Engineer: A glutamine stands among alanines on a helix of our target, a CobB/CobQ-like glutamine amidotransferase domain-containing protein from Alphaproteobacteria, possibly shown as just one domain. The binder is a nanobody, and each chain is numbered sequentially.

Target: MIFLPGGYPELHAAKLSAATTFRASMQAAAAKGVQIYGECGGYMTLGNTLTDADGVSHKMLGLLPLDTSFAKRKLHLGYRTVTAASGPFIGKYAAHEFHYATTTAAKGTPLFAATDAEGNSLGTFGLINGTTCGSFAHLIEML

Starting nanobody: QVQLVESGGGLVQPGRSLRLSCAASGYDLSIFITAWYRQAPGKQRELVASIAINGRTYYADSVKGRFTISRDNGKNTVYLQMNSLKPEDTAVYYCNVLGNGYWGQGTQVTVSS

Modelled complex:
């Protein structure tokens, strides 16, 4: 499994977009069926485009049909319960979300269904595309 | 499950060209990474080329400069243009979307003098 951890992709978007060797190796790994999970900043890096705080759009890896933006920052903070029926994390998990990104497009198959700490539905969460998946969730423990 | 149908293979002489087509049913190829693979007799299936959702391309070293992958979203089809074909390119060619466990019949490419 390749695990892409959280980080600050919006501060390094041009560098990530221009990272030819990294992009080629990740694209080859995905095409070979290597399991890939992107967490928060890693999830956005797996996506199609990332718009930085100045409104400039950058191509990411193009492995997930995800567009994200920091142009209109919104805090997403809280504990979540996430449930997946497919991918590397089948089951129910306690998770935490903390970021300022907005999802401007997410197409294809969601990875998780999510609820807040009070049990209210938060809808779908994350994306899965073959053996490549990710979400904004920081997984804490299996429930 | 997705079905992917490969076509365009054949028997050709070295140095000639072929264009392979990959048509999908049940998938919108514009939201998936699509790749071409090949398998020669007695060998493992190997990655030949891929095209990411945002159009970025990858090629195996053995085919760089000779093969070109492309996608036509309007036709929901991915192509492999194969130029300057060599006997070493002889294989069954498959297309697939990443992580799909089902393979089509493929299309045979035979390069022989």
């Amino acid at each position: 499994m390749i695990f892409l951890p959280g980080g600050y992709p919006e501060l390094h978007a041009a560098k990530l977009s221009a990272a030819t060797t990294f992009r080629a190796s990740m694209q080859a790994a995905a095409a070979k069926g290597v399991q890939i999970y992107g967490e928060c900043g890693g999830y956005m890096t797996l996506g199609n485009t990332l718009t930085d705080a100045d409104g400039v759009s950058h191509k990411m890896l193009g492995l997930l049909p995800l567009d994200t933006s920091f142009a209109k920052r919104k805090l997403h903070l809280g504990y979540r319960t996430v449930t997946a029926a497919s991918g590397p994390f089948i089951g129910k998990y306690a998770a935490h979300e903390f970021h300022y990104a907005t999802t401007t497009a997410a197409k294809g198959t969601p990875l998780f269904a999510a609820t807040d700490a009070e049990g209210n539905s938060l809808g779908t969460f994350g994306l899965i595309n073959g053996t490549t998946c990710g979400s904004f969730a920081h997984l804490i423990e299996m429930l | 499950q997705v079905q992917l149908v490969e076509s365009g293979g054949g028997l050709v002489q070295p140095g000639r060209s072929l264009r392979l087509s990959c048509a999908a049913s049940g998938y919108d190829l514009s939201i998936f990474i699509t790749a071409w693979y090949r398998q020669a007799p007695g060998k493992q299936r190997e990655l030949v080329a891929s095209i990411a959702i945002n159009g970025r391309t990858y090629y195996a070293d053995s085919v760089k400069g000779r093969f070109t992958i492309s996608r036509d979203n309007g036709k929901n089809t991915v192509y492999l243009q194969m130029n300057s074909l060599k006997p070493e390119d002889t294989a069954v060619y498959y297309c697939n979307v990443l992580g799909n466990g089902y393979w089509g019949q493929g299309t045979q490419v035979t390069v022989s003098s």

Analyst: That glutamine is the target's Q27. Every structure and every statement about binding here comes from computation, not measurement.

Engineer: What does L98R do in the nanobody's CDR3?

Analyst: It is predicted to impair binding. Neither the starting design nor this one docks convincingly, so contacts cannot explain the difference. L98 stays.

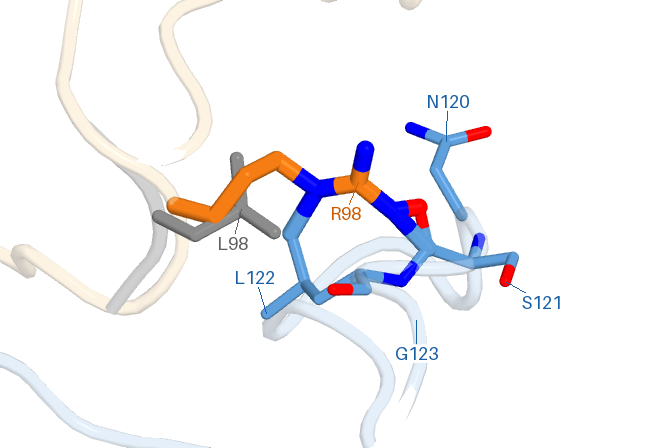
L98R near target N120, S121, L122 and G123, with the old binder laid onto the new pose; the old side chain is gray, the new one orange and target residues blue. Throughout, dashed lines are the polar contacts of just the one model drawn; a bond that most other predictions lack is treated as absent in the text.

Engineer: And F32W, in CDR1?

Analyst: This design is predicted to bind more weakly than the start. The placement remains uncertain with the larger ring, leaving no structural explanation. We keep F32.

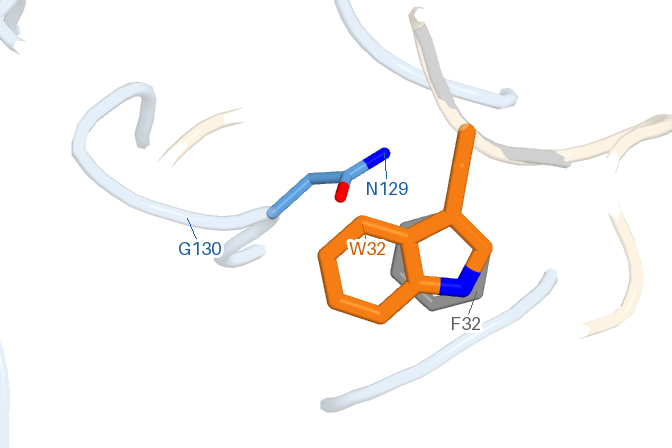
F32W with target N129 and G130.

Engineer: What about I51Y, in CDR2?

Analyst: It is predicted to improve binding, and this becomes the best design so far. A credible pose now appears, although the tyrosine only grazes the target's Q27. It may help indirectly, by shaping CDR2.

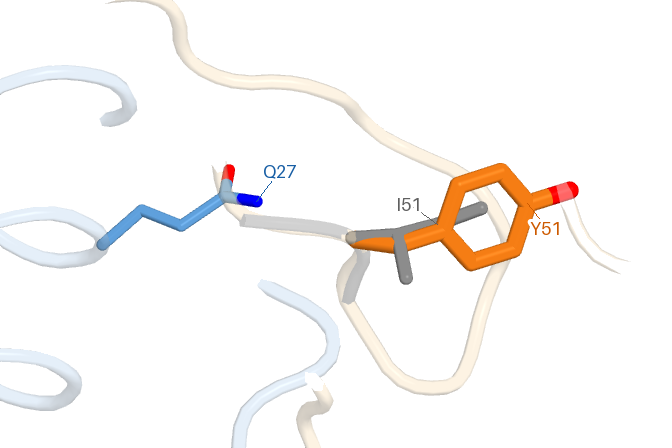
I51Y with target Q27.

Engineer: With Y51 in place, how does neighboring S50D fare?

Analyst: It is predicted to diminish binding sharply. The serine hydrogen-bonds to the target's Q27 through both backbone and side chain, whereas aspartate leaves no reliable pose. A carboxylate cannot donate a hydrogen bond and is costly to bury, which may explain the loss. S50 stays.

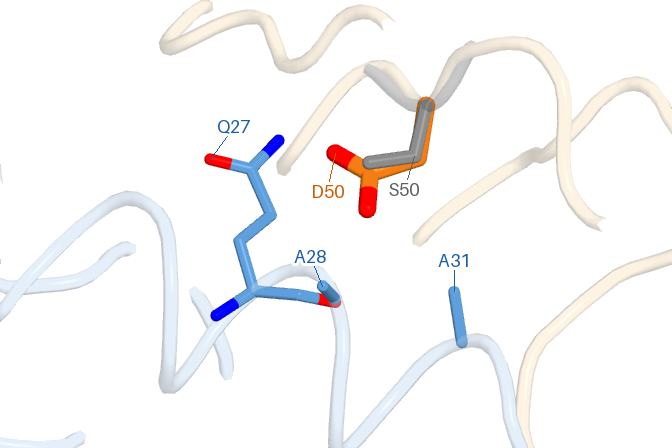
S50D laid onto the earlier design's pose, with target Q27, A28 and A31.

Engineer: What happens with R56F, further along CDR2?

Analyst: The design is predicted to bind more tightly, so F56 joins Y51. The arginine hydrogen-bonds to the target's S17 and M60, but holds its positive charge close to the target's R23. Phenylalanine still rests against R23 and K59 and keeps the backbone bond to Q27. Relief from repulsion plausibly outweighs losing arginine's side-chain bonds and the packing of the nanobody's N54 against target N48.

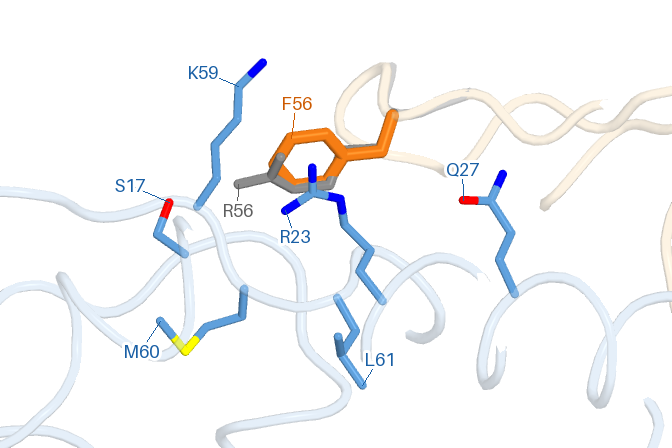
R56F with target S17, R23, Q27, K59, M60 and L61.

Engineer: And F56L at the same position?

Analyst: That is predicted to impair binding severely. Leucine retains the contact with target R23 and the backbone bond to Q27, but no longer reaches K59. Removing the charge therefore seems insufficient: the side chain probably must also span both basic residues, as the flat ring does. F56 remains.

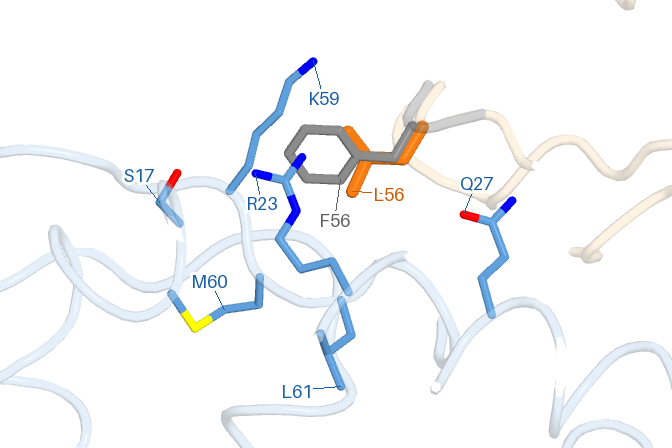
F56L with target S17, R23, Q27, K59, M60 and L61.

Engineer: How about G55D, next door?

Analyst: Predicted binding is essentially unchanged. The glycine has no consistent contact, and aspartate merely brushes the target's K59, apparently without forming a useful charge pair. The substitution is not carried forward.

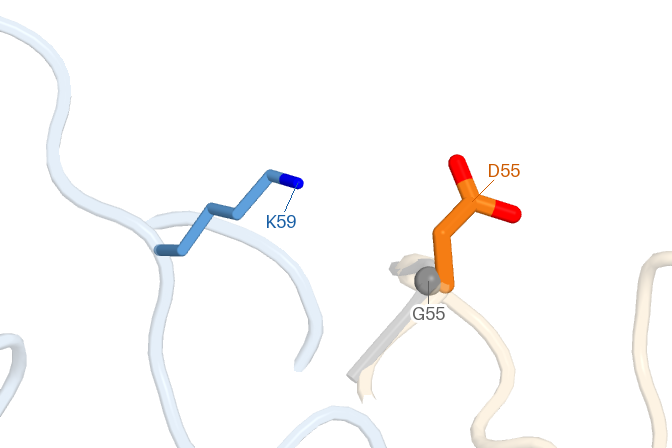
G55D with target K59.

Engineer: What does N54M do in that loop?

Analyst: It is predicted to bind far more weakly. The asparagine hydrogen-bonds to the backbone of target N48 and M60, bonds to K59 through its own backbone, and lies against G62. With methionine, no dependable pose remains, probably because it lacks the amide that satisfies the target's loop backbone. We keep N54.

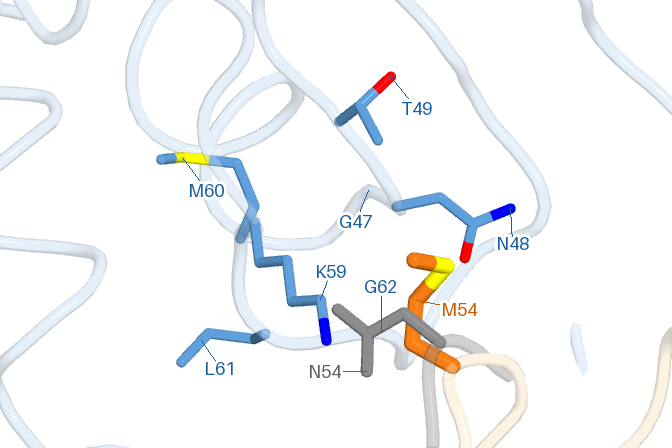
N54M with target G47, N48, T49, K59, M60, L61 and G62.

Engineer: Back at the nanobody's position 50, what about S50E?

Analyst: This substitution is predicted to diminish binding greatly. Serine's bonds to target Q27 give way to an uncertain placement, as with aspartate. A longer reach does not seem to make an acid acceptable here.

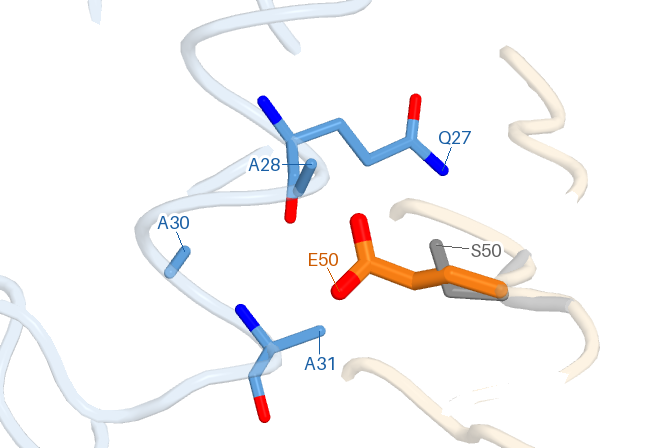
S50E laid onto the earlier design's pose, with target Q27, A28, A30 and A31.

Engineer: And S50N?

Analyst: It is predicted to bind about as well as the best design so far. Asparagine hydrogen-bonds to both the side chain and backbone of target Q27, though the nanobody's framework L47 loses contact with target K32. Asparagine is about the size of aspartate, which suggests that charge or the missing donor is the acid's problem. Without a gain, S50 stays.

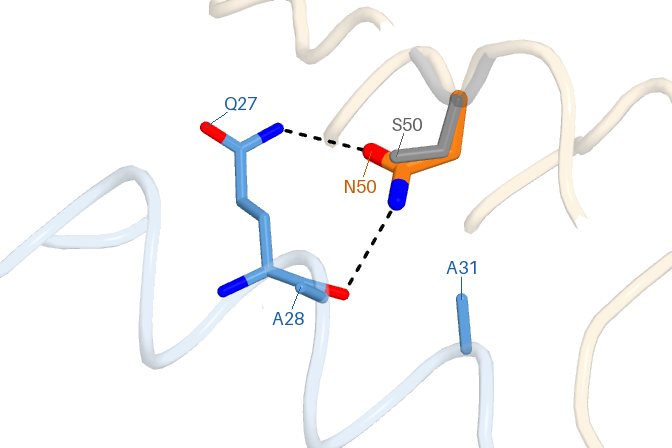
S50N with target Q27, A28 and A31.

Engineer: How does S50Y compare?

Analyst: It is predicted to impair binding heavily. Tyrosine bonds to the backbone of target Q27 and leans on Q27 and A31, while the nanobody's N54 regains its packing against N48. However, the nanobody's Y37 loses its bond to the A31 backbone, L47 leaves K32, and F56 loses its backbone bond to Q27. The bulky ring seems to pry its neighbors off the helix, so serine is retained.

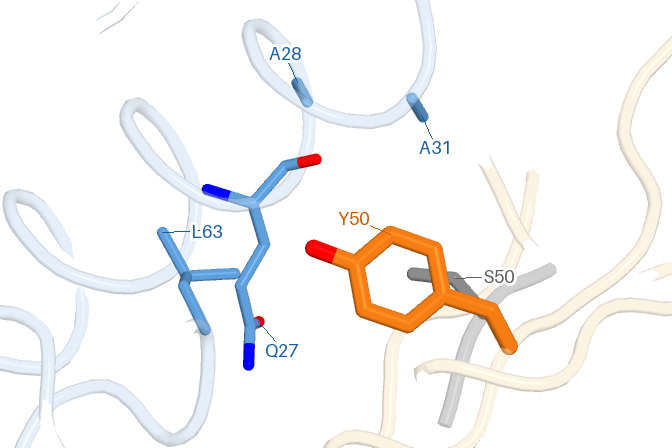
S50Y with target Q27, A28, A31 and L63.

Engineer: What about A52R, also in CDR2?

Analyst: The design is predicted to bind much more weakly. Alanine sits against the target's G62, and with arginine the nanobody has no trustworthy pose. There is probably no room for a long, charged side chain so near the target's backbone. A52 stays.

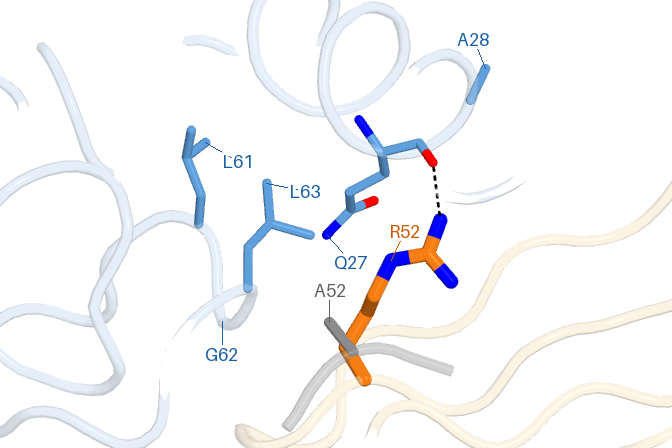
A52R with target Q27, A28, L61, G62 and L63.

Engineer: Returning to CDR3, what does L98G do?

Analyst: It is predicted to boost binding, and G98 is carried forward with Y51 and F56. Leucine rests on the target's A30 and A31, whereas glycine only skims N129, G130 and T131. CDR1 gains, though: the nanobody's I31 forms a backbone bond to target N129, F32 settles against N129, and I33 shifts from target L63 to A31. Removing the side chain may let CDR1 seat more closely.

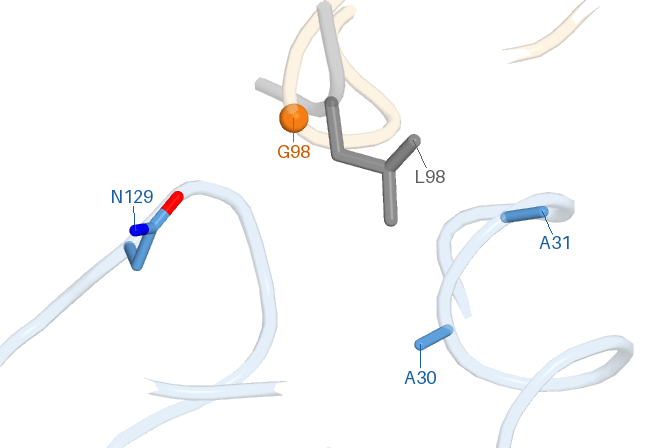
L98G with target A30, A31 and N129.

Engineer: And G55D on this new background?

Analyst: Again, predicted binding holds about level. Aspartate makes only a glancing contact with target K59, where glycine has no lasting one, so we keep G55.

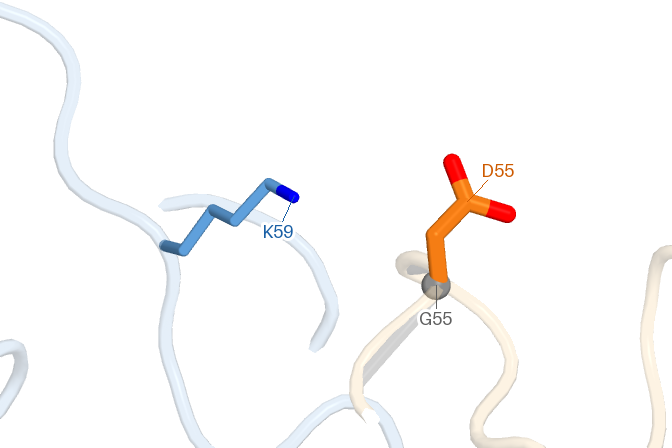
G55D in the G98 background, with target K59.

Engineer: What about N54Y?

Analyst: It is predicted to diminish binding drastically. Asparagine's bonds to target N48, K59 and M60 and its contact with G62 give way to an unresolved pose. Like methionine, tyrosine is larger and lacks the amide, so poor fit and lost bonds may both contribute. N54 stays.

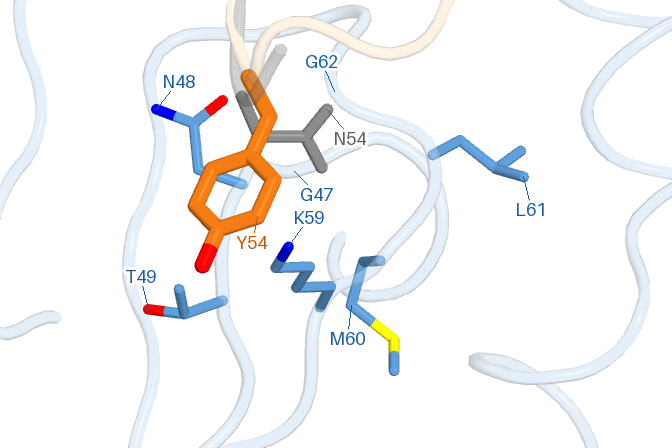
N54Y with target G47, N48, T49, K59, M60, L61 and G62.

Engineer: Which design is best overall?

Analyst: I51Y/R56F/L98G, which is predicted to bind far more tightly than the start, although confidence in its modelled interface is only moderate.

Final nanobody: QVQLVESGGGLVQPGRSLRLSCAASGYDLSIFITAWYRQAPGKQRELVASYAINGFTYYADSVKGRFTISRDNGKNTVYLQMNSLKPEDTAVYYCNVGGNGYWGQGTQVTVSS

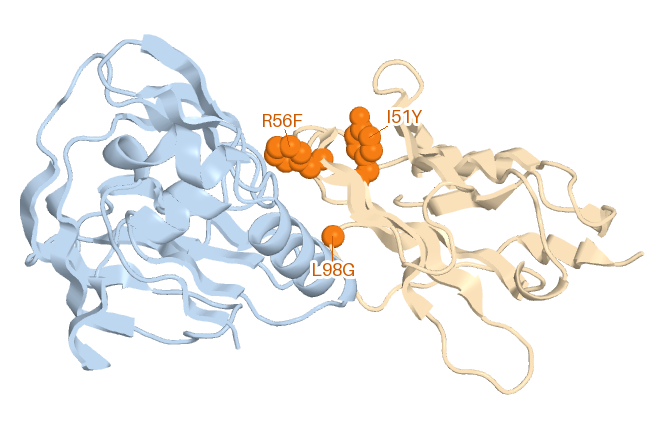
The whole final complex, with the target pale blue, the binder pale orange and side chains that differ from the start as orange spheres.

Engineer: So what does this target want from a binder?

Analyst: The predictions favor an interface led by CDR2, spanning the Q27 helix and the loop around target G62. On the nanobody, they favor a small, neutral hydrogen-bonding residue at 50, tyrosine at 51, alanine at 52, asparagine at 54 for the target's backbone, and an uncharged ring at 56 across target R23 and K59. Glycine at 98 appears to let CDR1 reach target N129.

The nanobody's I53 grips the target's G62 to P65 stretch, while Y37, L47 and Y58 line the helix, though none of these is varied here. Aspartate at 55 offers no predicted gain. The predictions argue against acids or a bulky ring at 50, large replacements at 52 or 54, and, at 56, either a positive charge or a side chain too short to reach target K59.